Target, bacterial D,D-heptose 1,7-bisphosphate phosphatase: MKAIFLDRDGTINVEQPQYLTSIEKLDIMDEAYDAIRLIQENHFKSIVVTNQSCVGRGLLEEPLLQKIHETMRHRLAEKKAYLDSIYYCPHRPDEGCMCRKPKTGMFEQAAREHQIDLKQSYMIGDKEFDILAGKNAGLKTVLVLTGGGENTLKYFSKKIQPDFIAPNILEAVKWILSSQSHSPKNQKI

Starting minibinder, 63 residues: QSEEQEKIYKKLIKAFREMEKKGTFTPEMYKEFQELFQKYLEAKSKTDREEYDRDDDDDDDDQ

The site centers on the target's Phe164–Ala166 strand, a helix bearing Glu150, Leu153 and Lys154, and loops carrying Leu145, Phe156 and Pro167. The binder meets it with two helices, which are followed by an aspartate-rich tail. All structures here are models of the binder–target complex, and the outcomes drawn from them are predictions, not measurements. Each candidate is built from and compared with the incumbent, the best design so far.

## Candidate 1

The pair p.Leu12Asn/p.Asp58Thr ranks far lower. Leu12, in the binder's first helix, rests against target Leu153, whereas Asp58 in the tail only grazes target Phe129. The candidate cannot be placed reliably. A polar amide at a hydrophobic contact is the likelier cause, although the replacements are not tested separately.

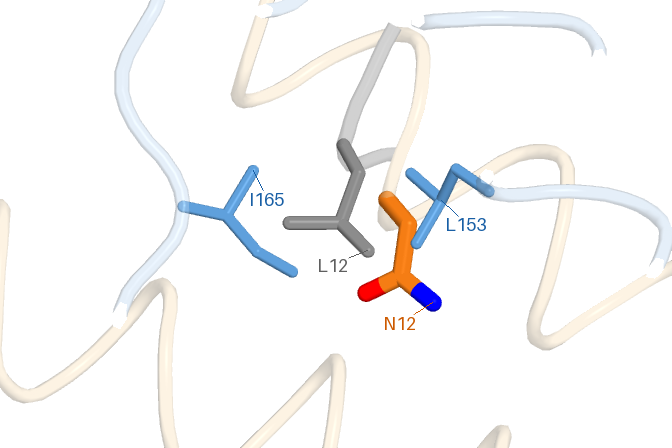
Position 12 in p.Leu12Asn beside target Leu153 and Ile165, with the old side chain gray, the new one orange and target residues blue. The close-ups each come from a single predicted structure, whose polar contacts are dashed; a bond that most other predictions lack is treated as absent in the text.

## Candidate 2

With p.Arg17Tyr/p.Gln63Met, the design is less likely to bind, by the model. First-helix Arg17 forms a salt bridge with target Glu150 that neutral tyrosine cannot reproduce, while terminal Gln63 merely brushes target Pro17, Gln18 and Tyr19. No dependable pose emerges. The missing charge pair may be responsible, but the tail replacement cannot be excluded.

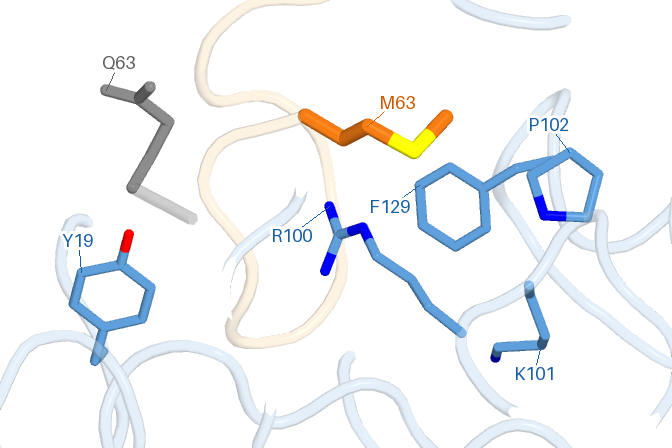
The p.Gln63Met replacement, laid onto the incumbent's pose, near target Tyr19, Arg100 and Phe129.

## Candidate 3

For p.Glu6Ala/p.Lys44Tyr, predicted affinity decreases. Glu6 in the first helix has no persistent target contact. Lys44 in the second hydrogen-bonds to the backbone of target Lys154 and Phe156 and lies against the latter. The new pose is uncertain. A rigid ring may serve poorly where a flexible donor reaches backbone oxygens, though Ala6 could also contribute.

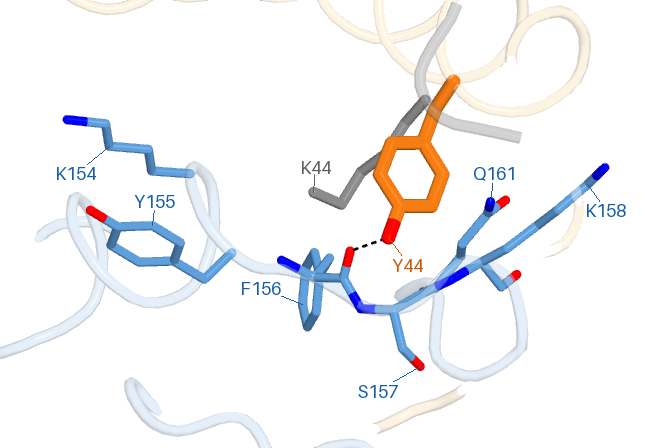
The p.Lys44Tyr replacement with target Lys154, Phe156 and Lys158.

## Candidate 4

On its own, p.Gln34Lys ranks lower. From the second helix, Gln34 contacts target Phe164 and hydrogen-bonds to the backbone of Ile165; with lysine, the model settles on no clear arrangement. An amide can both donate and accept hydrogen bonds at a strand edge, which probably suits this site better than a charged group that only donates.

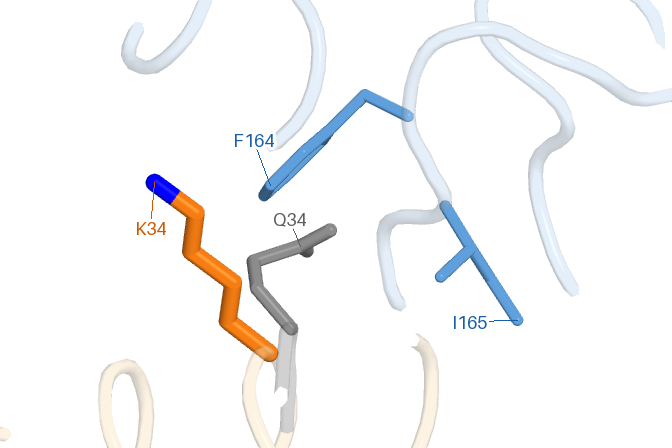
The p.Gln34Lys replacement beside target Phe164 and Ile165.

## Candidate 5

Introducing p.Phe37Tyr leaves predicted affinity essentially unchanged. The second-helix ring keeps its contacts with target Leu153, Phe164 and Ile165, and a backbone hydrogen bond replaces its packing against Pro162. Elsewhere, binder Gln1 gains a bond to the target Lys154 backbone, and binder Asp59 loses its salt bridge to target Arg100. The hydroxyl appears to be accommodated without net benefit, and the starting design remains the incumbent.

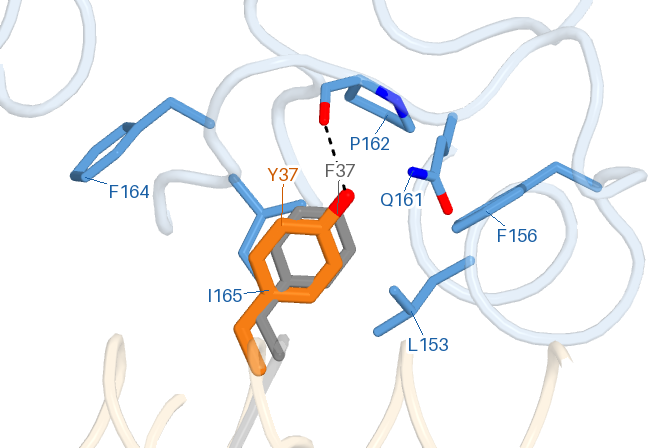
The p.Phe37Tyr replacement among target Leu153, Pro162, Phe164 and Ile165.

## Candidate 6

With p.Leu12Ile, the modelled interface improves, and this candidate becomes the incumbent. Leucine contacts target Leu153; isoleucine reaches Ile165 as well. Binder Phe33 also gains contact with target Pro167, while binder Asp48 loses packing on target Lys158 and the Asp59 salt bridge disappears. Branching nearer the backbone plausibly fits this hydrophobic patch better.

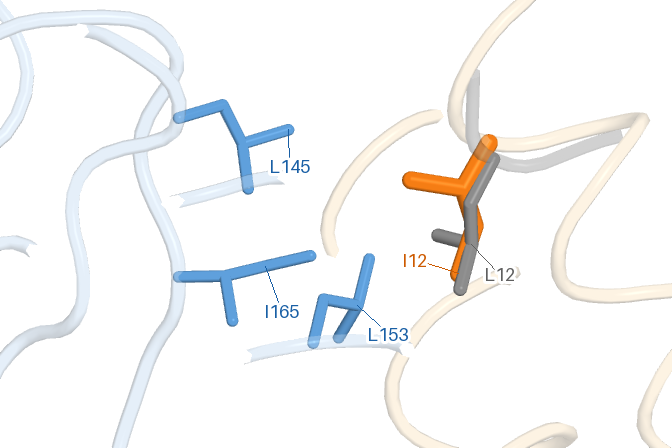
The p.Leu12Ile replacement with target Leu145, Leu153 and Ile165.

## Candidate 7

The combination p.Phe33Leu/p.Lys44Arg ranks about level and is not retained. In the second helix, Phe33 covers target Leu145, Ile165, Ala166 and Pro167, of which leucine keeps only Ile165 and Pro167. Arg44 preserves lysine's packing and backbone bond at target Phe156. Binder Ile12 loses target Ile165, and binder Gln63 picks up target Glu15. The smaller hydrophobe seems tolerated, at least alongside arginine.

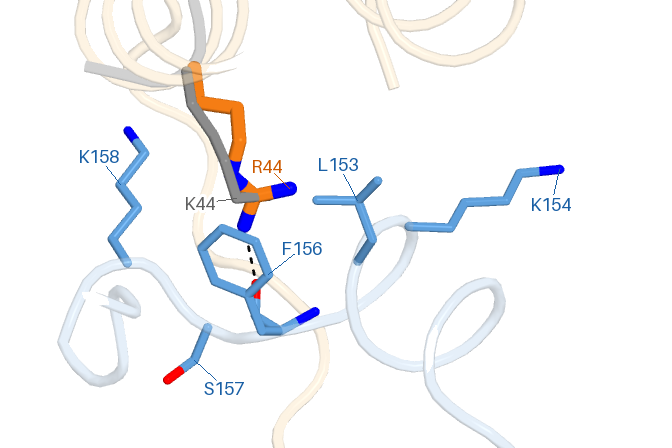
The p.Lys44Arg replacement near target Lys154, Phe156 and Lys158.

## Candidate 8

Predicted affinity holds steady with p.Asp57Ser, which is set aside. This tail position goes from no lasting contact to a glancing one with target Pro93, so it probably contributes little. Binder Gln63 again gains target Glu15. Ile12 again loses target Ile165 at no evident cost, suggesting that this contact alone does not explain isoleucine's advantage.

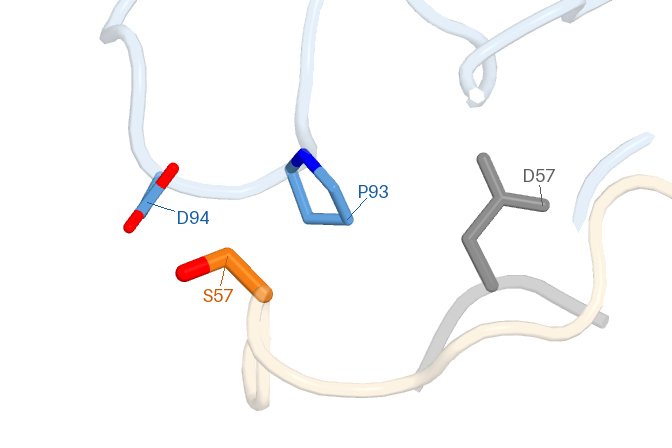
The p.Asp57Ser replacement near target Pro93 and Asp94, with the earlier binder laid onto the new pose.

## Candidate 9

With p.Phe33Tyr/p.Asp61Gln, the modelled interface deteriorates. Tyr33 hydrogen-bonds to the target Ile165 backbone and packs on that residue, but gives up Leu145, Ala166 and Pro167. In the tail, Gln61 loses aspartate's salt bridge with target Arg57. The binder shifts, and its Phe16 leaves target Glu150. Either a hydroxyl in a nonpolar patch or the lost charge pair could account for the decline.

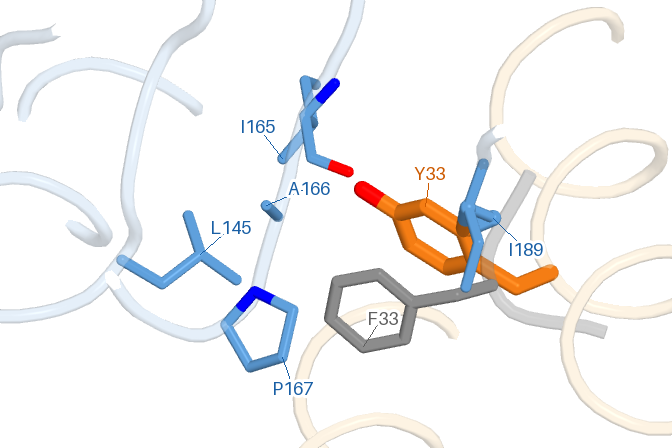
The p.Phe33Tyr replacement with target Leu145, Ile165, Ala166 and Pro167.

## Candidate 10

Carrying p.Tyr9Asp, the design is far less likely to bind, by the model. First-helix Tyr9 lies against target Leu153 and Lys154 and hydrogen-bonds to the Glu150 backbone. Aspartate yields no trustworthy pose, presumably because it removes the ring's broad surface and brings negative charge near Glu150.

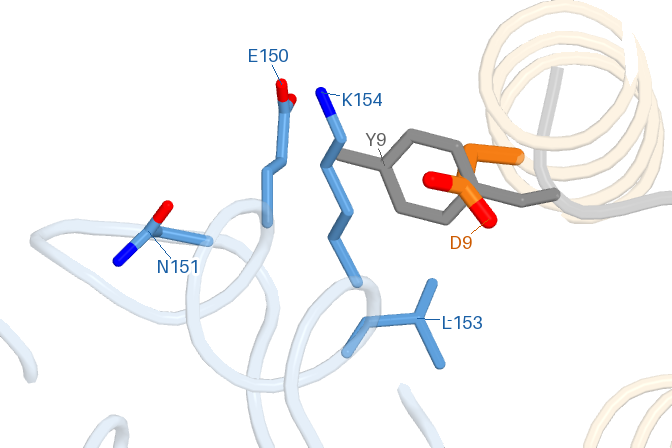
The p.Tyr9Asp replacement beside target Glu150, Leu153 and Lys154.

## Candidate 11

The single replacement p.Lys44Gln makes little difference to the ranking, and the incumbent stands. Glutamine keeps both interactions with target Phe156, adding packing on Lys158 and a hydrogen bond to Gln161. Positive charge therefore seems dispensable here if a flexible donor remains.

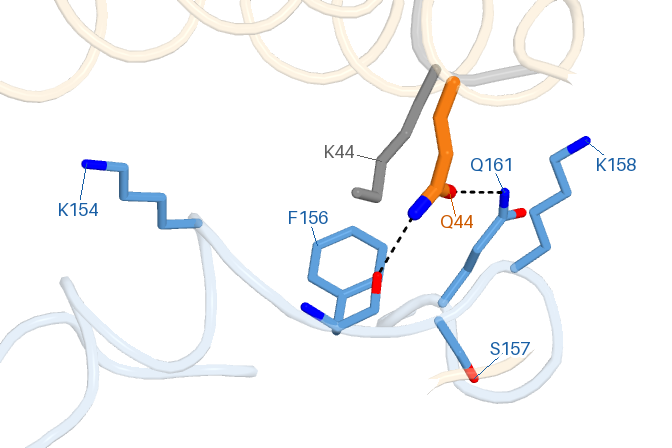
The p.Lys44Gln replacement with target Phe156, Lys158 and Gln161.

## Candidate 12

For p.Asp60Asn, the modelled interface is no better or worse, and the replacement is dropped. Asp60 in the tail skims target Arg100, whereas asparagine packs against and hydrogen-bonds to target Tyr19. As the pose shifts, binder Asp62 pairs with Arg100 and binder Phe33 loses target Pro167. These gains and losses may offset one another.

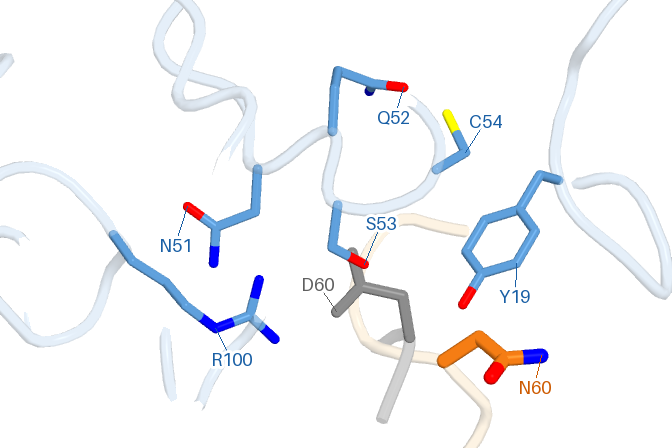
The p.Asp60Asn replacement near target Tyr19 and Arg100.

## Candidate 13

Predicted affinity decreases sharply with p.Ile13His. Ile13, in the first helix, packs against target Glu150, and the histidine variant has no well-defined placement. A flat, polar imidazole probably fits poorly where a branched aliphatic group sits, even with a carboxylate nearby.

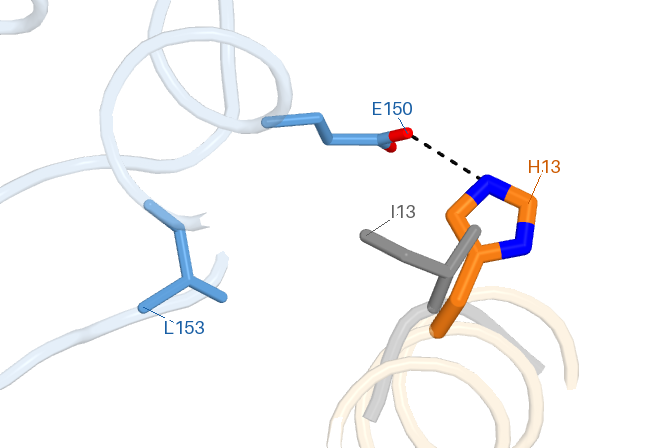
The p.Ile13His replacement beside target Glu150 and Leu153.

## Candidate 14

The pair p.Phe16Tyr/p.Phe37Tyr ranks higher and becomes the incumbent. First-helix Tyr16 retains phenylalanine's contacts with target Leu145, Glu150 and Pro167. In a shifted pose, Tyr37 again bonds to the target Pro162 backbone and now also touches Phe156. Tyr37 alone is neutral in candidate 5, hinting at a role for Tyr16 or the combination. That comparison lacks Ile12, however, so the credit remains unassigned.

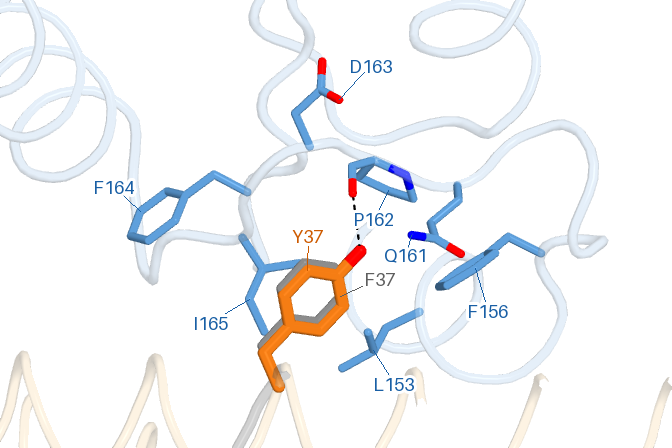
The p.Phe37Tyr replacement with target Leu153, Phe156, Pro162, Phe164 and Ile165.

## Candidate 15

With p.Tyr30Ile, predicted affinity increases, and the replacement is carried forward. By this stage, second-helix Tyr30 rests on target Trp175; isoleucine contacts Pro167 and Glu171 instead. The binder repositions, and its Tyr16 and Gln1 gain hydrogen bonds to the backbone of target Leu145 and Lys154, respectively. The more compact side chain may let the helices seat more favorably.

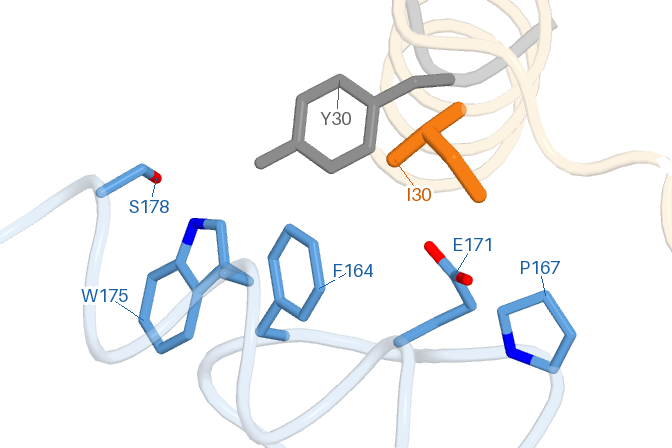
The p.Tyr30Ile replacement near target Pro167, Glu171 and Trp175.

## Candidate 16

Tested alone, p.Lys44Arg ranks much the same as the incumbent and is not adopted. Arginine reproduces lysine's packing and backbone hydrogen bond at target Phe156, consistent with a position that accepts several flexible donors.

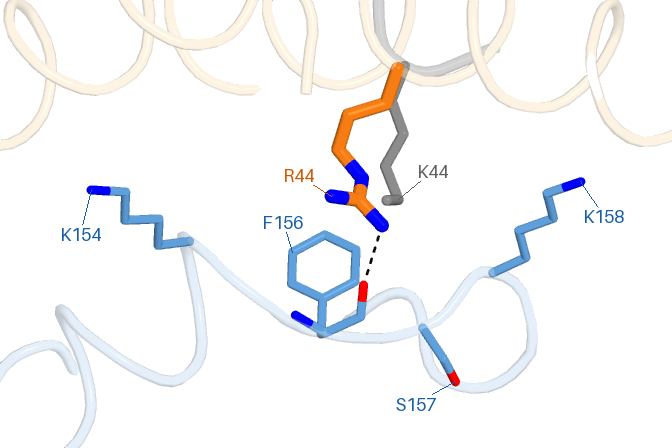
The p.Lys44Arg replacement beside target Lys154, Phe156 and Lys158.

## Resulting design and target preferences

The best design overall is candidate 15, which carries p.Leu12Ile/p.Phe16Tyr/p.Tyr30Ile/p.Phe37Tyr. It ranks far higher than the starting design, and its interface is modelled with confidence.

Final sequence: QSEEQEKIYKKIIKAYREMEKKGTFTPEMIKEFQELYQKYLEAKSKTDREEYDRDDDDDDDDQ

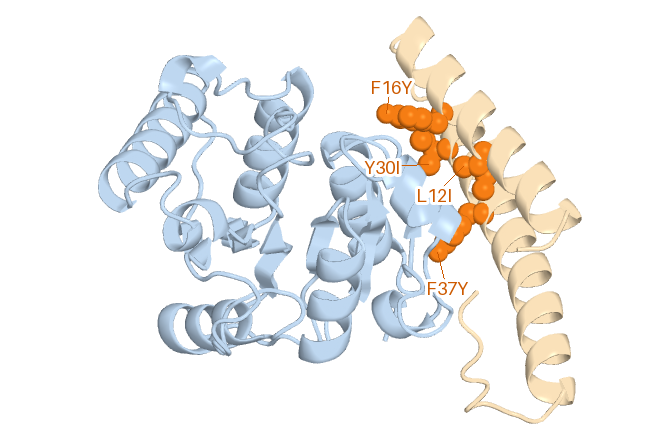
The whole final complex, with the target pale blue, the binder pale orange and side chains that differ from the start as orange spheres.

The predictions favor hydrophobic coverage of target Leu145, Leu153, Ile165 and Pro167, bordered by hydrogen bonds to the target's backbone. On the binder's first helix, this means Tyr9 and branched aliphatic side chains at 12 and 13, with Arg17 facing target Glu150. Tyrosines at 16 and 37 are favored as a pair.

On the second helix, the models prefer compact Ile30, nonpolar phenylalanine or possibly leucine at 33, and Gln34 at the target's strand edge. Position 44 accepts lysine, arginine or glutamine. Binder Tyr40 and Leu41 also contact target Phe156 but are never varied.

The clearest replacements to avoid are Asp9, His13 and Lys34. Asn12, Tyr17, Tyr33 and Tyr44 are suspect, though each appears only alongside another change. No tail replacement brings a predicted gain, and extra hydrogen bonds alone do not reliably raise a design's rank.